Antibody substitutions against a Prevotella SprT-like protein

A tryptophan, followed by two glycines, a leucine and a phenylalanine, marks a loop at this site on a SprT-like family protein from an unclassified Prevotella. The binder is an antibody Fv, numbered sequentially along each chain. All structures and binding effects here come from prediction, not measurement.

Target: MNKITKEDIRVRYKEYNQLYFGNQLKYCKFSVQKMSWCEGMYTYKKEKDGIIEGRIWLTNDIDWTEETLREVIIHEMIHHYVKTIDRKWGGLFGHGRLFRRQCKRLKRDYGLTIRIHSRLPRINNK

Starting design: VH: EVQLVESGGGLVKPGGSLKLSCAASGFTFSYYWMSWVRQTPEKRLEWVATIDPGGSETYYPDSVKGRFTISRDNAKNSLYLQMSSLRSEDTAMYYCARGGSYSSHYPVFEYWGQGTSVTVSS VL: EIVLTQSPALMAASPGEKVTITCSVSLSVSYGDIFWYQQKSETSPKPWIYGTYIPASGVPVRFSGSGSGTSYSLTISSMEAEDAATYYCQQLHDDILTFGGGTKLEIK

Predicted structure:
């Protein structure tokens, strides 16, 4: 799947929230754009009422598979969980103890392996 | 185009204080982790401080903890480092650096400014 | 804290030579990787290799990274004059980020 859209992210976010996060994750926005340094990105904005508005970004220049989409989207969902439920990033650059706790839970309970880093082939680079 | 421009460096006596600034442009500042990294006269690189995109979480190595305070003003696209109780070993070129946004898989300093020089000497 | 020991601290290579720079980590990092930076005289460092293996955008194909556990390497398959620079490795473990001492690579 080489033409991912934000609807593709949204549908999987809702599914994974139900399957792996007990539907605990709050509303999140989605974006797709070329990002040469990463496959996925999580950002947030704190609203006036203290509510965290999260956003998951995926790059559009890799050949996504269902397996890689699931891993990268869940990776960003963990950031959203830690930021909105634990009210923290959970460590420097967000991959500290709170992030790893979620990785451990997902591996234990569902057999999912969520990497801190990945290398996926880029399309249209040559 | 991403640009990071540091300022506020200078000569200061041991025990003194100094505040560094970094003006950011060319990207949505509030989306990114921002850091200070210094390079000593011996050319060693040392991480100094990092602040999360929202400005609520800060991280420091033990060598500066309690003496340095990183802060940011997202409305002004500015990053700061308040240094106090300065020592001779704090003499370095201080770089403002943009860490990866926190959806990125890599804890890396992607963009660096030109640096501002701090000399701590009697 | 994790100590990164780079070897050698200084080396020279002729054009066309294979160059290997090593970074030893005092403790195996469980999910951390090594990041490499290139720094040329009077400029700020640039990211060069991400996550042990992945060259940054614009890095020539002659550069590669490798390693695992406590031993990591940056390799230049065929030295060119423009590769003369200082190379630093970096890691993140338990909220502490450290750099290696650097390897200054000169052209013969």
């Amino acid at each position: 799947m080489n033409k991912i859209t934000k609807e593709d992210i949204r549908v999987r976010y809702k599914e994974y929230n139900q399957l792996y996060f007990g539907n605990q994750l709050k509303y999140c926005k989605f974006s797709v754009q070329k990002m040469s340094w990463c496959e996925g990105m999580y950002t947030y904005k704190k609203e006036k009422d203290g509510i965290i508005e999260g956003r998951i970004w995926l790059t559009n220049d890799i050949d996504w598979t269902e397996e890689t989409l699931r891993e990268v989207i869940i990776h960003e969902m963990i950031h959203h969980y830690v930021k909105t439920i634990d009210r923290k990033w959970g460590g420097l650059f967000g991959h500290g103890r709170l992030f790893r706790r979620q990785c451990k839970r997902l591996k234990r309970d569902y057999g999912l392996t969520i990497r801190i880093h990945s290398r996926l082939p880029r399309i249209n680079n040559k | 185009e991403v640009q990071l421009v540091e300022s506020g460096g200078g000569l200061v006596k041991p025990g003194g204080s100094l505040k560094l600034s970094c003006a950011a442009s060319g990207f949505t500042f509030s989306y990114y982790w921002m850091s200070w990294v210094r390079q000593t006269p011996e050319k060693r690189l040392e991480w100094v401080a990092t602040i999360d995109p929202g400005g609520s979480e800060t991280y420091y190595p033990d060598s500066v903890k309690g003496r340095f305070t990183i802060s940011r003003d997202n409305a002004k696209n500015s990053l700061y480092l308040q240094m106090s109780s300065l020592r001779s070993e704090d003499t370095a070129m201080y770089y403002c650096a943009r860490g990866g946004s926190y959806s990125s898989h890599y804890p890396v300093f992607e963009y660096w400014g030109q640096g501002t020089s701090v000399t701590v000497s009697s | 804290e994790i100590v990164l020991t780079q070897s050698p601290a200084l080396m020279a290579a002729s054009p066309g030579e294979k160059v290997t720079i090593t970074c030893s980590v005092s403790l195996s990092v469980s999910y951390g990787d090594i990041f490499w930076y290139q720094q040329k005289s009077e400029t700020s460092p640039k990211p060069w290799i991400y996550g042990t293996y992945i060259p940054a955008s614009g890095v020539p194909v002659r550069f590669s990274g490798s390693g695992s556990g406590t031993s990591y390497s940056l390799t230049i398959s065929s030295m060119e004059a423009e590769d003369a620079a200082t190379y630093y490795c970096q890691q993140l473990h338990d909220d502490i980020l450290t750099f290696g001492g650097g390897t200054k690579l000169e052209i013969k």

Q: What does heavy-chain S101P/S104G, in CDR-H3, do to the starting design?

A: It is predicted to strengthen binding greatly, and becomes the running best. Position 101 trades packing on target M41 for W37, while 104 loses its backbone hydrogen bond to target G40. The pose shifts, perhaps because proline and glycine reshape the loop, but neither can be credited alone.

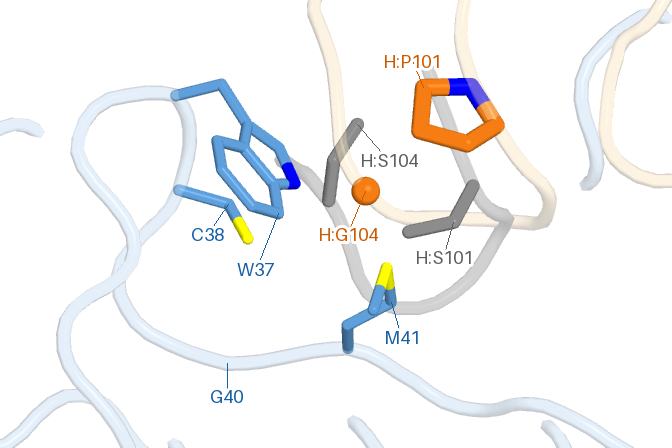
Heavy-chain S101P/S104G beside target W37, C38, G40 and M41, with old side chains gray, new ones orange and target residues blue. The close-ups each come from a single predicted structure, whose polar contacts are dashed; the discussion ignores those that don't recur across predictions.

Q: What about heavy-chain G54N/H105S, in CDR-H2 and CDR-H3?

A: Predicted binding is stronger, and this mutant takes over. Where glycine only grazed target Y44, N54 hydrogen-bonds to its backbone, and heavy-chain D52 also bonds to Y44. Position 105 makes little contact either way, so the polar contacts are the likelier cause.

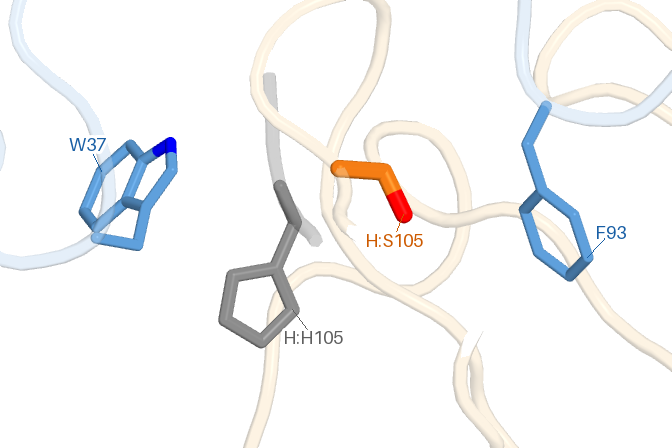
Heavy-chain H105S with target W37 and F93.

Q: How does heavy-chain S105R fare with light-chain L92K, in CDR-L3?

A: Predicted binding is about the same, so the running best stays. R105 remains peripheral. The lysine keeps the leucine's packing on target L92 and adds F93, but its positive charge near target R100 may offset that.

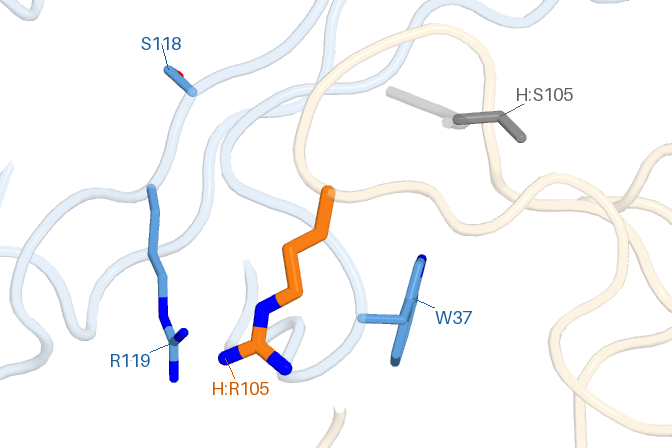
Heavy-chain S105R with target W37, S118 and R119, the old binder overlaid on the new pose.

Q: What follows from heavy-chain P101G with light-chain L92G?

A: The predicted effect is negative, and the pair is dropped. Heavy-chain 101 nearly leaves target W37, and light-chain 92 loses target L92. Either loss of hydrophobic packing could be responsible.

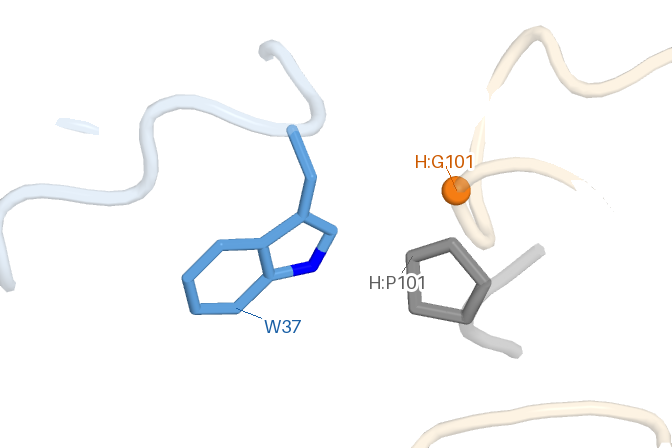
Heavy-chain P101G with target W37.

Q: What happens with heavy-chain E57K/T58R, in CDR-H2?

A: This is expected to reduce affinity sharply, and is not kept. E57 formed a salt bridge with target K83 and a hydrogen bond to the G90 backbone; lysine retains only the packing on W89. R58 finds no stable partner. Added positive charge near K83 probably suits this patch poorly.

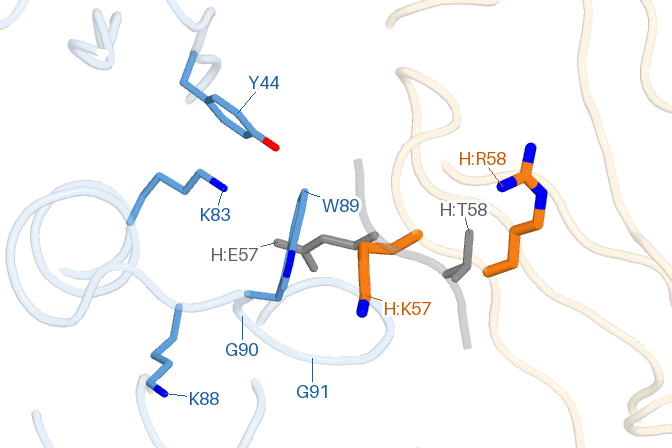
Heavy-chain E57K/T58R with target Y44, K83, W89 and G90.

Q: And heavy-chain Y59R, in CDR-H2, with light-chain L92F?

A: Predicted binding is much weaker, leaving the running best in place. Y59 lay against target W89, G91 and L92 and hydrogen-bonded to the G91 backbone. Arginine loses G91, and heavy-chain E57 loses its salt bridge. The phenylalanine packs on target L92 as leucine did, so suspicion falls on the arginine.

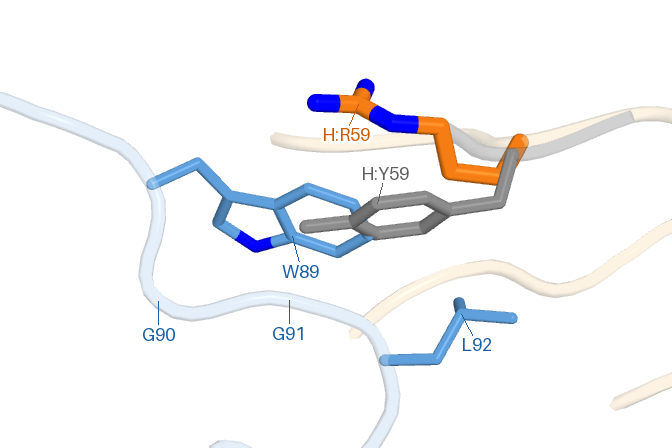
Heavy-chain Y59R with target W89, G90, G91 and L92.

Q: What of heavy-chain T50L, in CDR-H2, with light-chain D94G, in CDR-L3?

A: The predicted effect is strongly negative, and both are discarded. Leucine adds target F93 to the threonine's contact with L92, but glycine removes a salt bridge to target R100. Light-chain D95 also loses its backbone hydrogen bond to target L92. The polar losses may outweigh the extra packing.

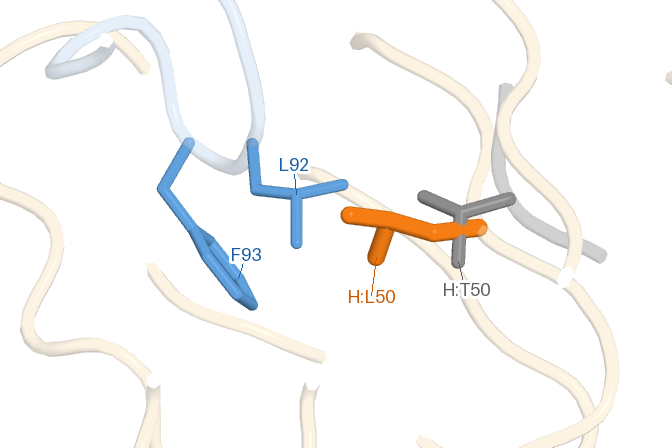
Heavy-chain T50L with target L92 and F93.

Q: How does heavy-chain Y59R behave alongside light-chain L97I, in CDR-L3?

A: It is predicted to weaken binding greatly, and is set aside. Isoleucine turns a glancing contact with target L92 into packing, yet R59 again loses target G91, and heavy-chain E57 again loses K83. The same pattern with a different partner implicates Y59R.

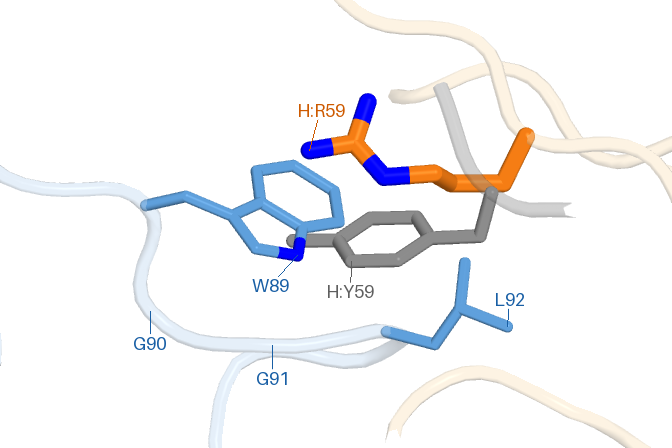
Heavy-chain Y59R beside the target loop from W89 to L92.

Q: What comes of heavy-chain Y102T/S103Q, in CDR-H3?

A: Expected affinity is essentially unchanged, as is the running best. T102 keeps target M41 but loses T43. Q103 keeps packing on target H79 but gives up the serine's hydrogen bonds to Y42, E76 and H95. The contacts do not explain why this costs so little.

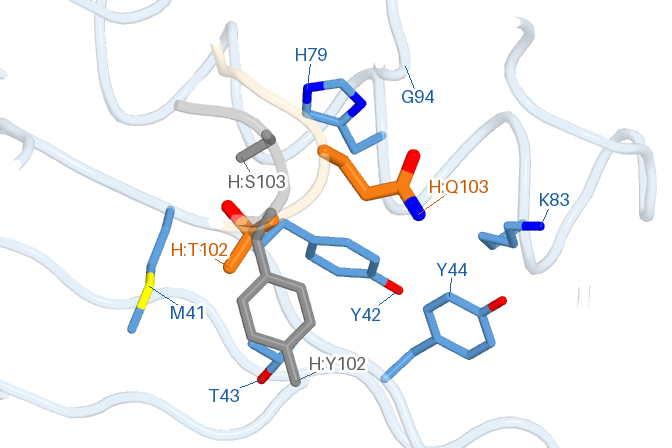
Heavy-chain Y102T/S103Q with target M41, Y42, T43 and H79.

Q: Where does heavy-chain D52I/S105F lead?

A: It is expected to reduce affinity, and is not carried forward. In CDR-H2, isoleucine replaces a hydrogen bond to target Y44 with packing on Y44 and W89, and heavy-chain E57 loses its bond to target G90. F105 makes scant contact, which suggests that position 52 prefers a polar side chain.

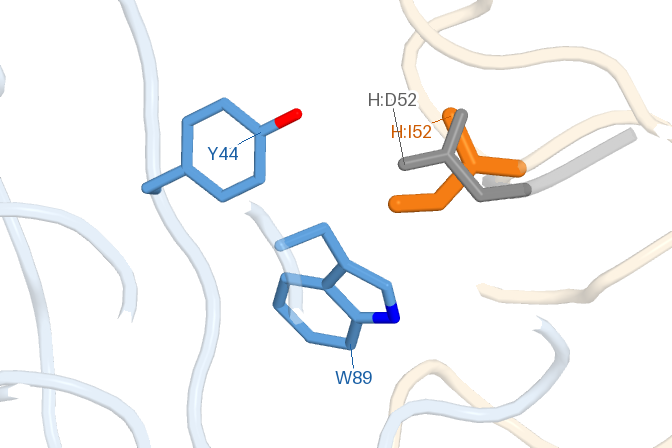
Heavy-chain D52I with target Y44 and W89.

Q: What does heavy-chain Y32F/P101G do, in CDR-H1 and CDR-H3?

A: The pair is expected to enhance affinity, and becomes the running best. F32 packs on target W37, which tyrosine only brushed, while G101 leaves W37 and heavy-chain Y31 gains target M41 and W57. P101G also appeared in a mutant with weaker predicted binding, so its effect may depend on F32 covering W37, or light-chain L92G may have caused that decline.

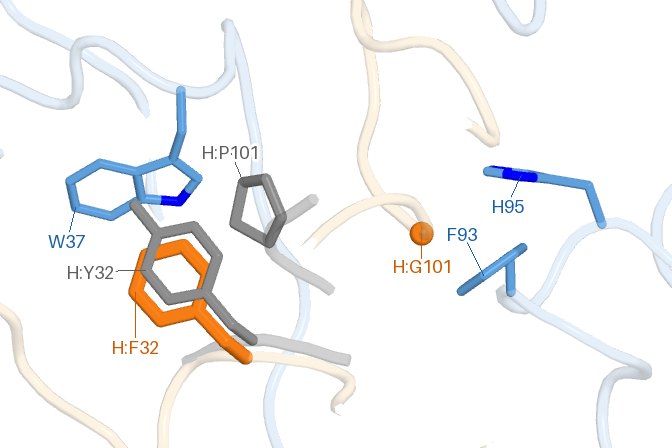
Heavy-chain Y32F/P101G with target W37, F93 and H95, the old binder overlaid on the new pose.

Q: What about heavy-chain G101I with light-chain L92Y?

A: Predicted binding is far weaker, so neither stays. Tyrosine keeps target L92 and adds a hydrogen bond to the H95 backbone, while isoleucine hardly reaches the target. Heavy-chain S103 and G104 lose backbone bonds to target E39 and R119, so the added bulk may displace CDR-H3.

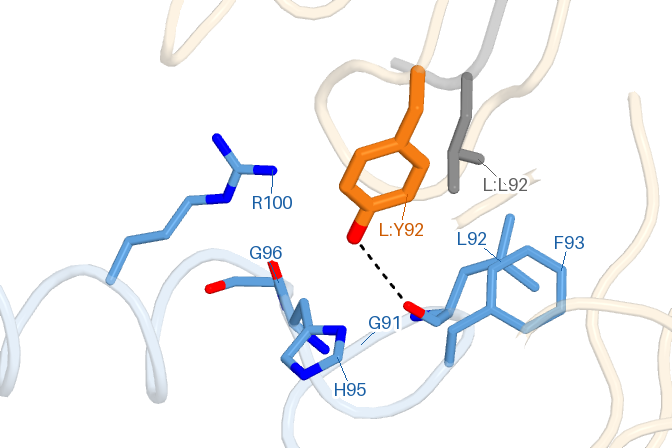
Light-chain L92Y with target L92, F93 and H95.

Q: How does heavy-chain Y31T/Y59S, in CDR-H1 and CDR-H2, fare?

A: The predicted effect is strongly negative, and the mutant is dropped. T31 keeps target M41 but loses W37 and W57. S59 keeps target W89 but loses L92 and G91, hydrogen bond included. These small side chains apparently cannot cover what the rings did.

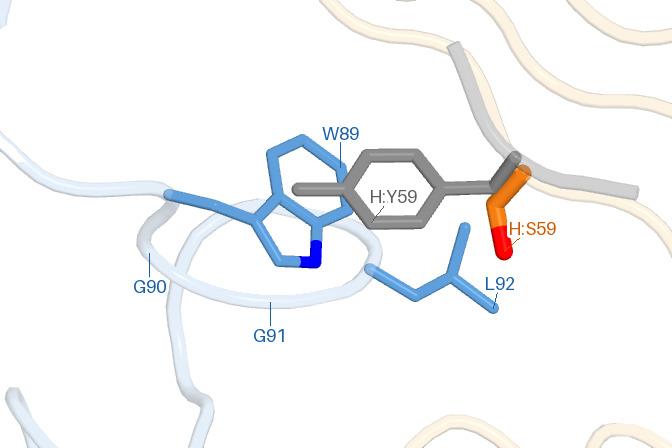
Heavy-chain Y59S with target W89, G90, G91 and L92.

Q: And heavy-chain S35L/S56L, in CDR-H1 and CDR-H2?

A: The predicted effect is neutral, and the running best stands. The leucines pack on target F93 and Y44 respectively, which the serines only skimmed. Heavy-chain T50 and N54 lose their packing on those same residues, so the change may simply exchange contacts.

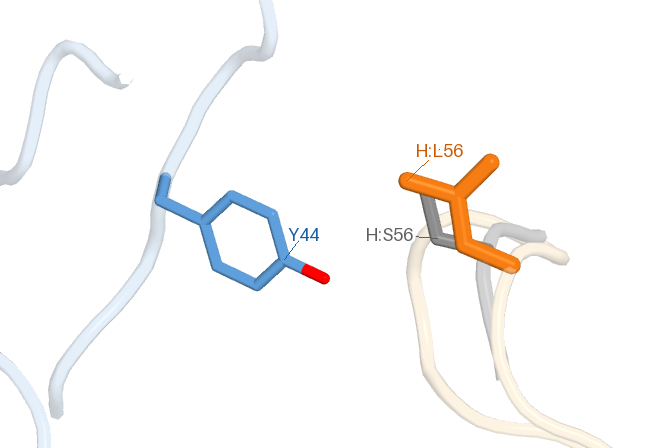
Heavy-chain S56L with target Y44.

The best design overall carries heavy-chain Y32F/G54N/S101G/S104G/H105S with the original light chain, and its predicted binding is much stronger than the start's.

Final design: VH: EVQLVESGGGLVKPGGSLKLSCAASGFTFSYFWMSWVRQTPEKRLEWVATIDPNGSETYYPDSVKGRFTISRDNAKNSLYLQMSSLRSEDTAMYYCARGGGYSGSYPVFEYWGQGTSVTVSS VL: EIVLTQSPALMAASPGEKVTITCSVSLSVSYGDIFWYQQKSETSPKPWIYGTYIPASGVPVRFSGSGSGTSYSLTISSMEAEDAATYYCQQLHDDILTFGGGTKLEIK

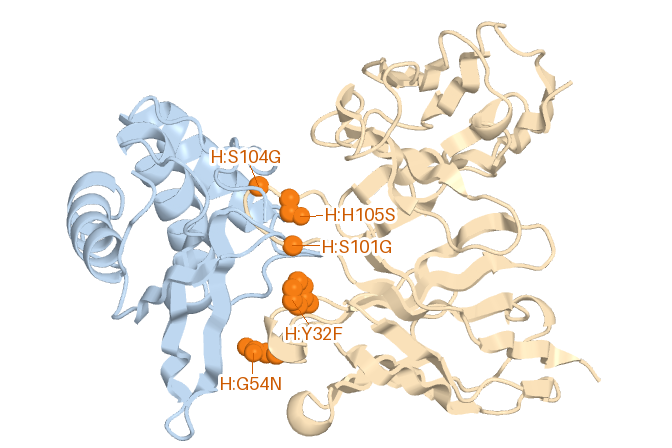
The final complex, target pale blue and binder pale orange, with side chains that differ from the start as orange spheres.

Since substitutions came in pairs, preferences at single positions are inferences. The predictions favor covering the target's W89 to F93 loop with heavy-chain Y59, supported by W33, W47 and T50 and by light-chain L92 and D95. They favor aromatic rings at heavy-chain 31 and 32 against target W37, and hydrogen-bonding side chains at heavy-chain 52 and 54 against target Y44. Acidic residues suit heavy-chain 57, facing target K83, and light-chain 94, facing target R100 or, in the final model, R97. Glycines at heavy-chain 101 and 104 suit a CDR-H3 that bonds through its backbone.

The predictions argue against positive charge at heavy-chain 57 or 59, shrinking the tyrosines at heavy-chain 31 and 59, and trading polar contacts for hydrophobic bulk. More tentatively, they disfavor glycine or an aromatic ring at light-chain 92.